# Mutating a minibinder against an L7Ae-like protein

The target is a ribosomal protein L7Ae-like protein from the Terrabacteria group.

Target sequence: MTNDKGLQDARIKIGTKQTMRMVETGQADEVYVAQDAEQHLISKIVQLCSKHSVRITYVDTMKELGKACGIEVGSAMAVVLK

Starting binder: SNFKKSTIKLTIKIIDIMIEGGNPPTDEERKIAASALKILEEAAKEGDEDAKKQIKKIRKRFF

All structures and effects described here are computed predictions rather than measurements, so real binding may differ.

## Mutant 1

Q: What do L10->P and E20->K in the binder's first helix do alongside P24->E in a loop?

A: They are expected to reduce affinity greatly, so the starting design stays. Originally, L10 rests against the target's Y32 and A68, and E20 forms a salt bridge with its R11. The mutant cannot be placed reliably. Proline may break the helix and lysine may repel R11, but the effects are not separable here.

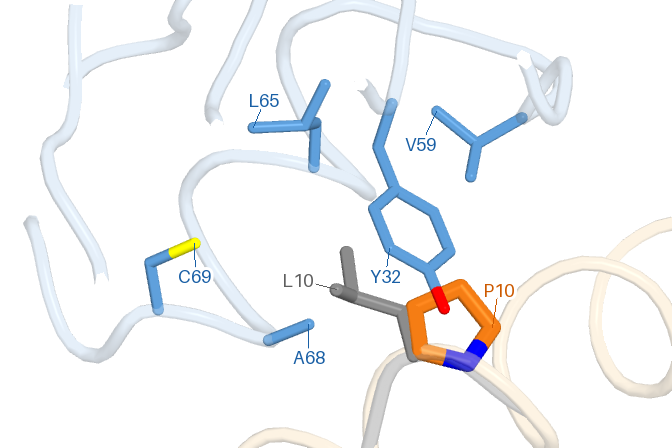
L10->P overlaid on the earlier pose near target Y32, L65 and A68, with the old side chain gray, the new one orange and target residues blue. Only one of the repeated predictions is pictured each time, with dashes for its possible hydrogen bonds; the text follows the consensus of the predictions, so the two can differ.

## Mutant 2

Q: How does S6->F, early in helix 1, fare?

A: It is expected to reduce affinity. Serine hydrogen-bonds to the backbone of target Y58 and lies against V59, whereas phenylalanine leaves the binding mode uncertain. The site probably suits a small side chain with a hydroxyl.

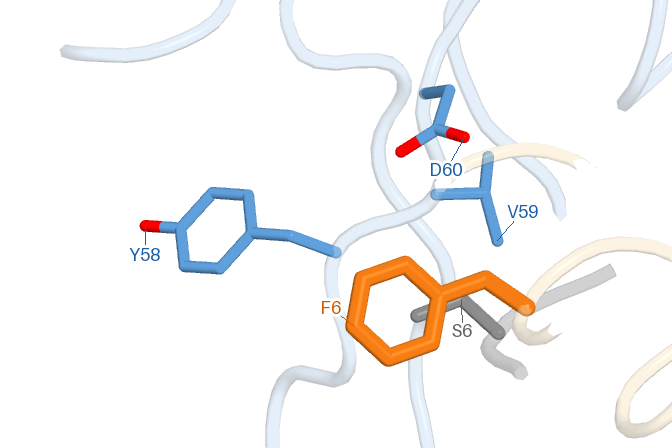
S6->F beside target Y58, V59 and D60.

## Mutant 3

Q: What about I14->W, midway along helix 1?

A: Reduced affinity is expected. Isoleucine nestles among the target's I12, A68 and C69. With tryptophan no dependable complex emerges, perhaps because its rings are too bulky for that space.

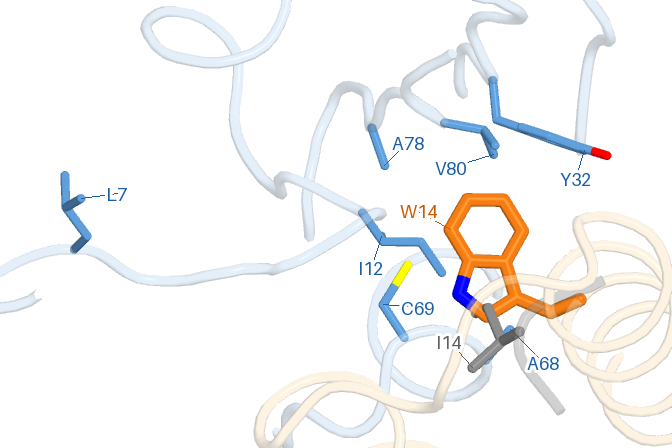
I14->W among target residues including I12, A68 and C69.

## Mutant 4

Q: What follows from K4->S in the opening loop plus S35->D in helix 2?

A: The pair is expected to enhance affinity and becomes the running best. K4 had no lasting partner, but S4 hydrogen-bonds to target E64 through both backbone and side chain. Binder T7 also bonds to E64, and F3 moves from target D60 to E64 and K67. Position 35 loses its faint touch on K67. The new polar network is a plausible cause, though neither mutation is tested alone.

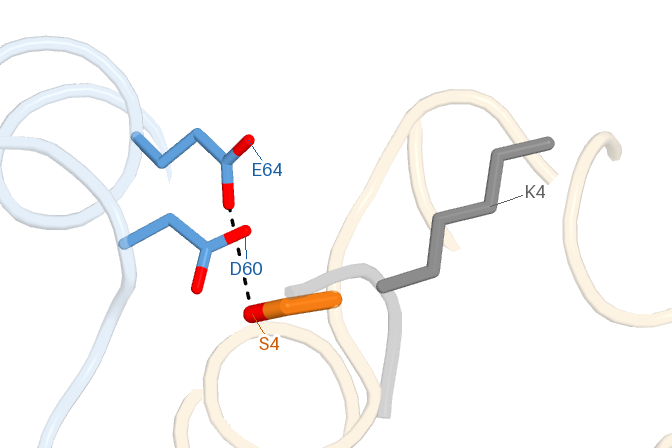
K4->S near target D60 and E64.

## Mutant 5

Q: What happens when S6->F is paired with the loop mutation T26->D?

A: This is expected to reduce affinity sharply, and the binder's placement becomes unclear. Removing the serine that bonds to target Y58 probably contributes again. T26 had no stable contact, so the contacts do not explain the larger drop.

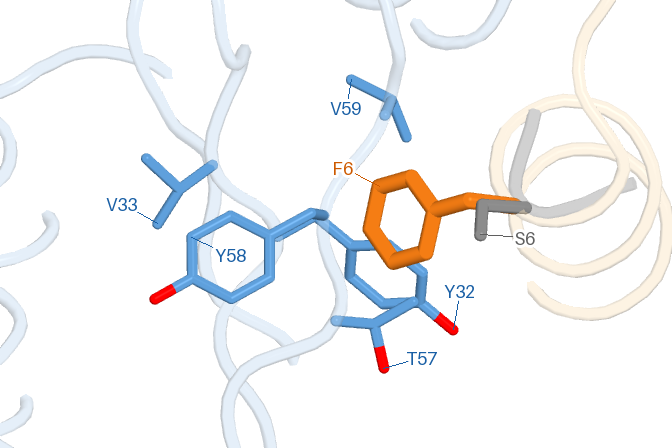
S6->F overlaid on the earlier pose near target T57, Y58 and V59.

## Mutant 6

Q: How do S6->T and M18->L in helix 1 combine with T26->D?

A: Together they are expected to reduce affinity. T6 keeps the bond to target Y58 but leans on T57 instead of V59. L18 still meets target L7, D26 stays unengaged, and binder K9 loses a salt bridge to target E30. Threonine's extra methyl may shift the helix, though the cause is not isolated.

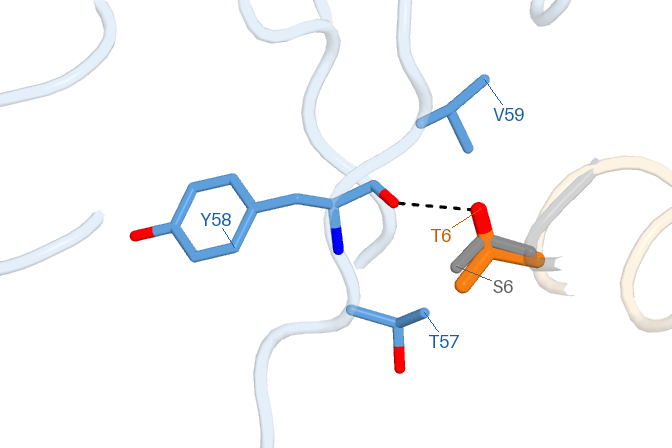
S6->T beside target T57, Y58 and V59.

## Mutant 7

Q: What do T11->P in helix 1 and D35->P in helix 2 do?

A: Greatly reduced affinity is expected. T11 only grazed target A68 and D35 had no firm partner, yet the mutant finds no convincing fit. Proline lacks the backbone NH that helices rely on, so the fold itself may suffer.

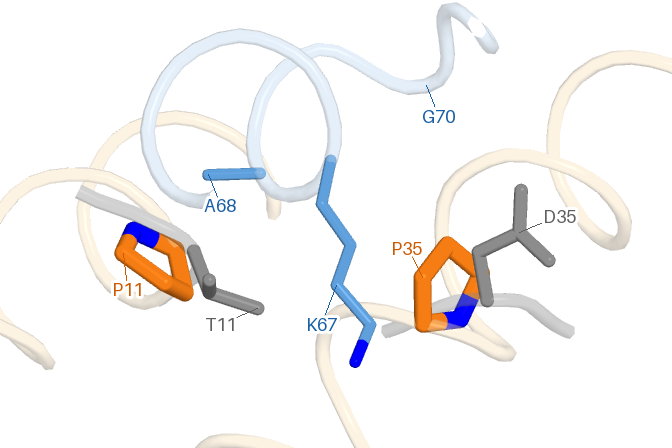
T11->P and D35->P near target K67, A68 and G70.

## Mutant 8

Q: How does helix 1 respond to I14->T?

A: This mutation is expected to enhance affinity greatly and joins the running best. Isoleucine touched the target's I12 and C69. Threonine touches L7 and C69 and hydrogen-bonds to the backbone of A68, suggesting that this largely nonpolar spot rewards a small polar group.

Elsewhere, binder L10 gains target C69, T11 settles against A68, and K31 pairs with E72. The improvement comes even though binder S4 releases target E64 and F3 releases K67.

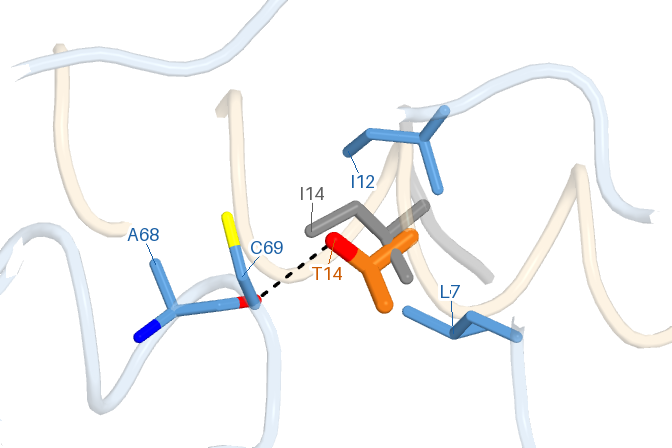
I14->T among target L7, I12, A68 and C69.

## Mutant 9

Q: What comes of T11->A in helix 1 with D35->R and K38->E in helix 2?

A: Enhanced affinity is expected, and all three are kept. D35 sat near the similarly negative target E72, whereas R35 lies along G70, I71 and E72. Previously unengaged, position 38 now forms a salt bridge with target K67. A11 retains target A68, while binder K31 loses E72. Better charge matching probably helps, though the credit cannot be divided.

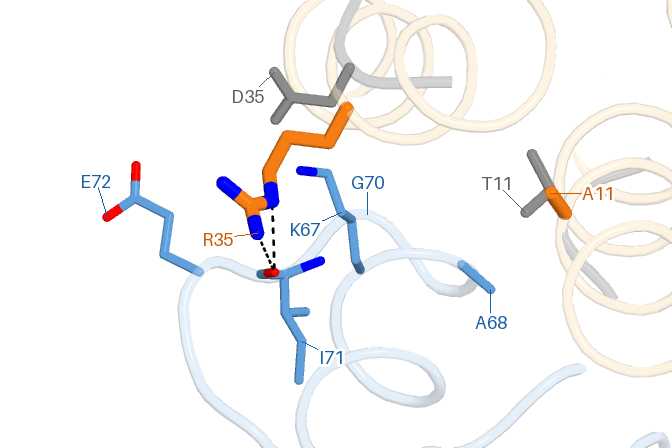
D35->R and T11->A near target A68, G70, I71 and E72.

## Mutant 10

Q: What is the effect of E20->W, late in helix 1?

A: It is expected to reduce affinity severely. Glutamate paired with target R11, and with tryptophan the complex cannot be modelled with confidence. Losing the charge likely matters, and the added bulk may too.

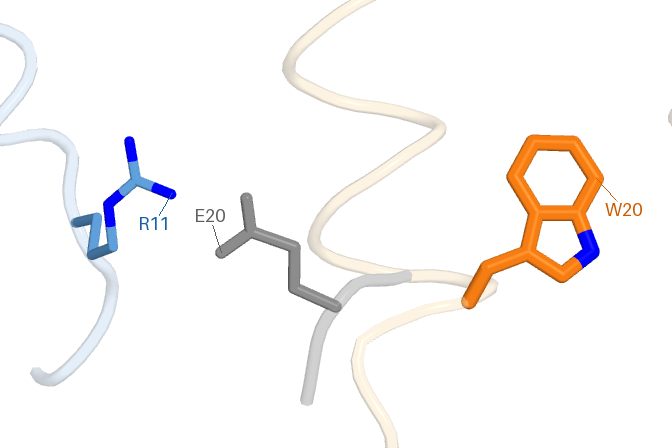
E20->W overlaid on the earlier pose beside target R11.

## Mutant 11

Q: What about I17->W in helix 1 together with I32->W in helix 2?

A: A large reduction in affinity is expected. I17 fitted against the target's A10, R11, I12 and V80, and I32 against its G6, L7 and G70. The mutant has no trustworthy placement, possibly because one or both tryptophans crowd these snug sites.

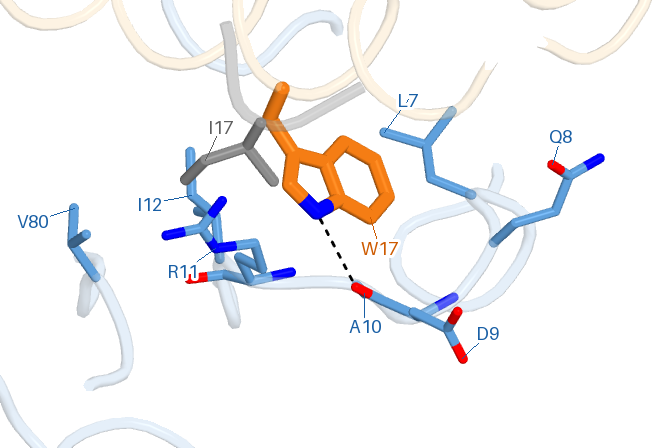
I17->W near target A10, R11, I12 and V80.

## Mutant 12

Q: How do F3->Y in the opening loop and A36->I in helix 2 fare?

A: They are expected to enhance affinity, giving a new running best. Y3 keeps the ring's contact with target E64 and adds a hydrogen bond to K67. Where A36 only brushed target K67 and A68, I36 rests against A68 and G70. Binder R35 loses target I71. The added hydroxyl, the fuller packing or both could be responsible.

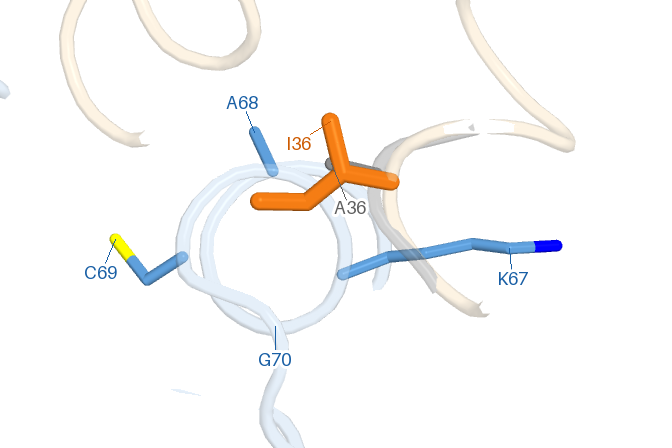
A36->I beside target K67, A68, C69 and G70.

## Mutant 13

Q: What do the helix 1 neighbours I17->M and M18->S change?

A: The expected result is reduced affinity. M17 keeps target R11 but gives up A10, I12 and V80, while S18 still reaches L7. Binder E29 gains target L7, but E20 loses its salt bridge, and S6 and T7 lose packing against target V59 and E64. Branched isoleucine may fill its site better than flexible methionine, although S18 could share the blame.

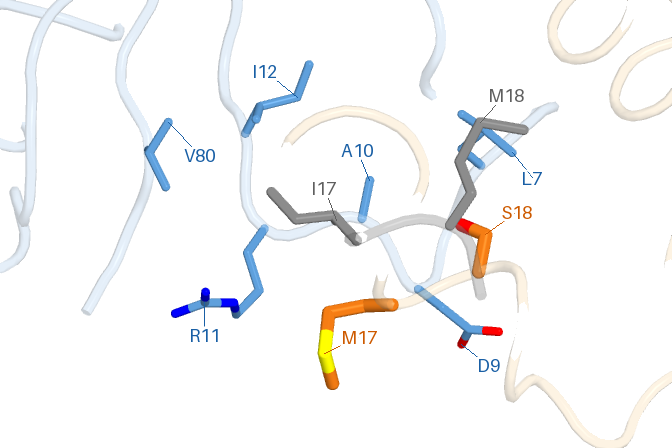
I17->M and M18->S near target L7, R11, I12 and V80.

## Mutant 14

Q: What does E20->K do by itself?

A: It is expected to reduce affinity. The salt bridge to target R11 disappears, lysine finds no replacement, and binder I17 slips off target V80. Binder K13 no longer sits near the similarly positive R11, but that apparently does not compensate. Like the tryptophan result, this points to a preference for negative charge here.

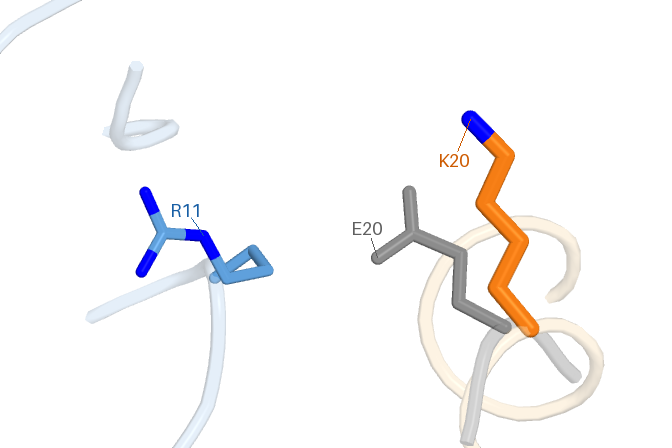
E20->K beside target R11.

## Mutant 15

Q: What happens with T7->I and T14->I in helix 1?

A: These are expected to reduce affinity substantially. I7 spreads over the target's V59, E64, L65 and A68, and I14 over its L7, I12, A68 and C69, but the threonines' hydrogen bonds to E64 and A68 vanish. Binder L10 and A11 also lose packing, although S4 regains target E64. Extra nonpolar contact seems a poor trade for those bonds.

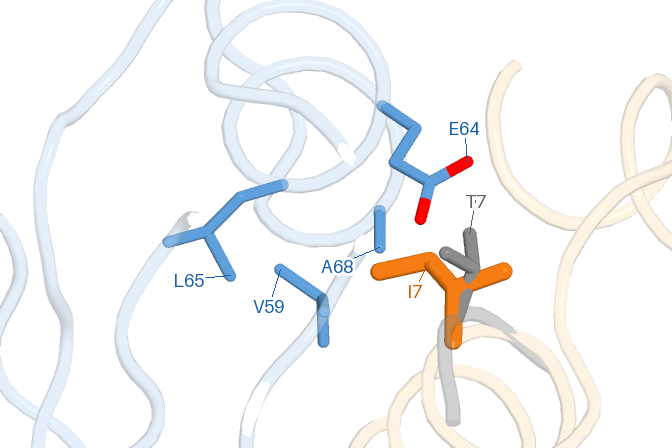
T7->I among target V59, E64, L65 and A68.

## Mutant 16

Q: How about E29->T in helix 2 with K53->R in helix 3?

A: Affinity is expected to stay about the same, so neither is kept. T29 makes fuller contact with target G6 than glutamate did, to little apparent effect. Position 53 engages the target in neither form.

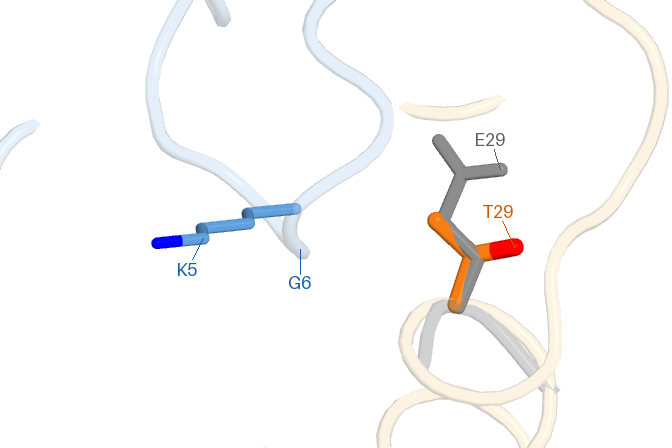
E29->T near target K5 and G6.

## Mutant 17

Q: What results from Y3->I in the opening loop and A11->I in helix 1?

A: They are expected to reduce affinity steeply. I3 loses tyrosine's hold on target E64 and K67, while I11 still meets A68. Binder R35 loses packing against target G70, as does I36 against A68, and K13 replaces K9 as the partner of target E30. The missing ring, crowding at position 11 or both may be at fault.

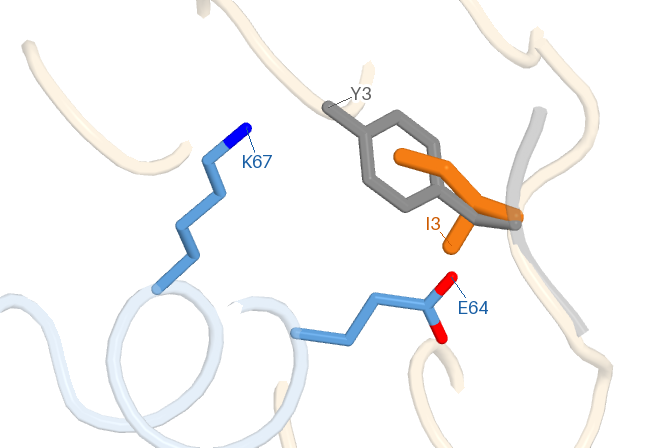
Y3->I near target E64 and K67.

## Mutant 18

Q: What if helix 1 carries A11->I, T14->I and E20->K?

A: Much reduced affinity is expected, with no well-defined complex. Beforehand, A11 touched target A68, T14 bonded to that residue's backbone, and E20 paired with target R11. The single mutants suggest that the changes at 14 and 20 both hurt, while the share from position 11 is unknown.

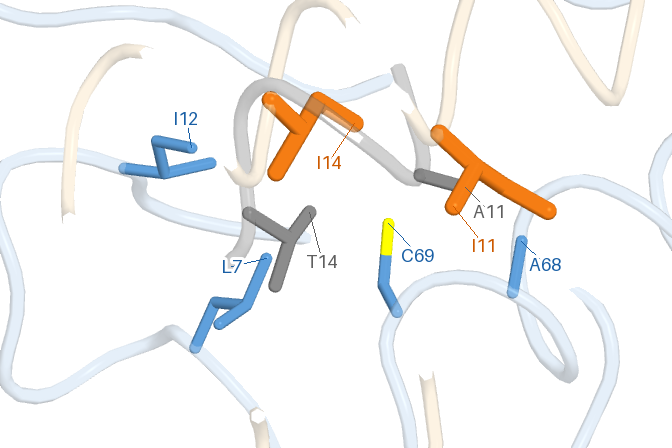
T14->I and A11->I near target L7, I12, A68 and C69.

## Mutant 19

Q: How does T14->I behave with I36->Y in helix 2?

A: The combination is expected to reduce affinity greatly. I14 touches target I12 and C69 but cannot bond to A68. Y36 replaces isoleucine's nonpolar contacts with hydrogen bonds to the backbone of target A68 and G70, plus packing against A68 and C69. Binder Y3, S4 and K13 gain contacts, yet L10 and A11 lose packing as in mutant 15. That echo implicates T14->I and leaves tyrosine's own effect unresolved.

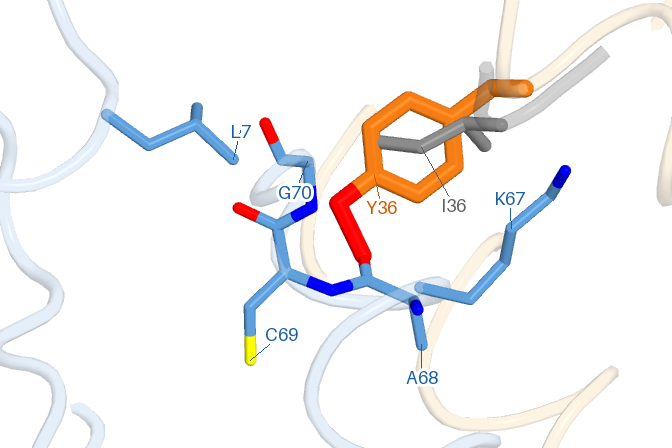
I36->Y beside target A68, C69 and G70.

## What this target wants

The best design overall is mutant 12, which is expected to enhance affinity greatly over the start. It carries F3->Y, K4->S, T11->A, I14->T, S35->R, A36->I and K38->E.

Final binder: SNYSKSTIKLAIKTIDIMIEGGNPPTDEERKIAARILEILEEAAKEGDEDAKKQIKKIRKRFF

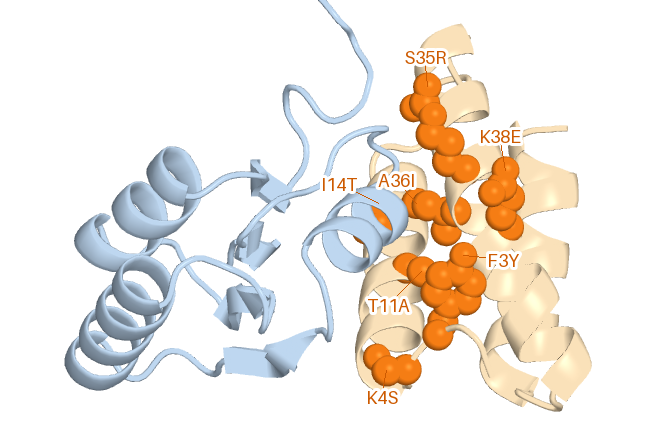
The final complex, with the target pale blue, the binder pale orange and side chains that differ from the start as orange spheres.

The predictions favor a closely fitted nonpolar core, with binder L10, I17 and I32 covering the target's L7, I12, Y32, A68 and V80. Small hydroxyl-bearing residues complete the fit. The clearest case is T14, which bonds to the backbone of target A68, followed by S6 at target Y58. T7 at target E64, Y3 at K67, a small A11 and a nonpolar I36 also appear suitable, though they are tested only in combination.

Around that core, the predictions favor opposite charges: binder E20 facing target R11 and, less certainly, R35 facing E72 and E38 facing K67. They disfavor prolines within the helices, large aromatics at 6, 14 and 20, tryptophans at 17 and 32 together, lysine at 20, and exchanging the hydrogen bond at 14 for more nonpolar bulk.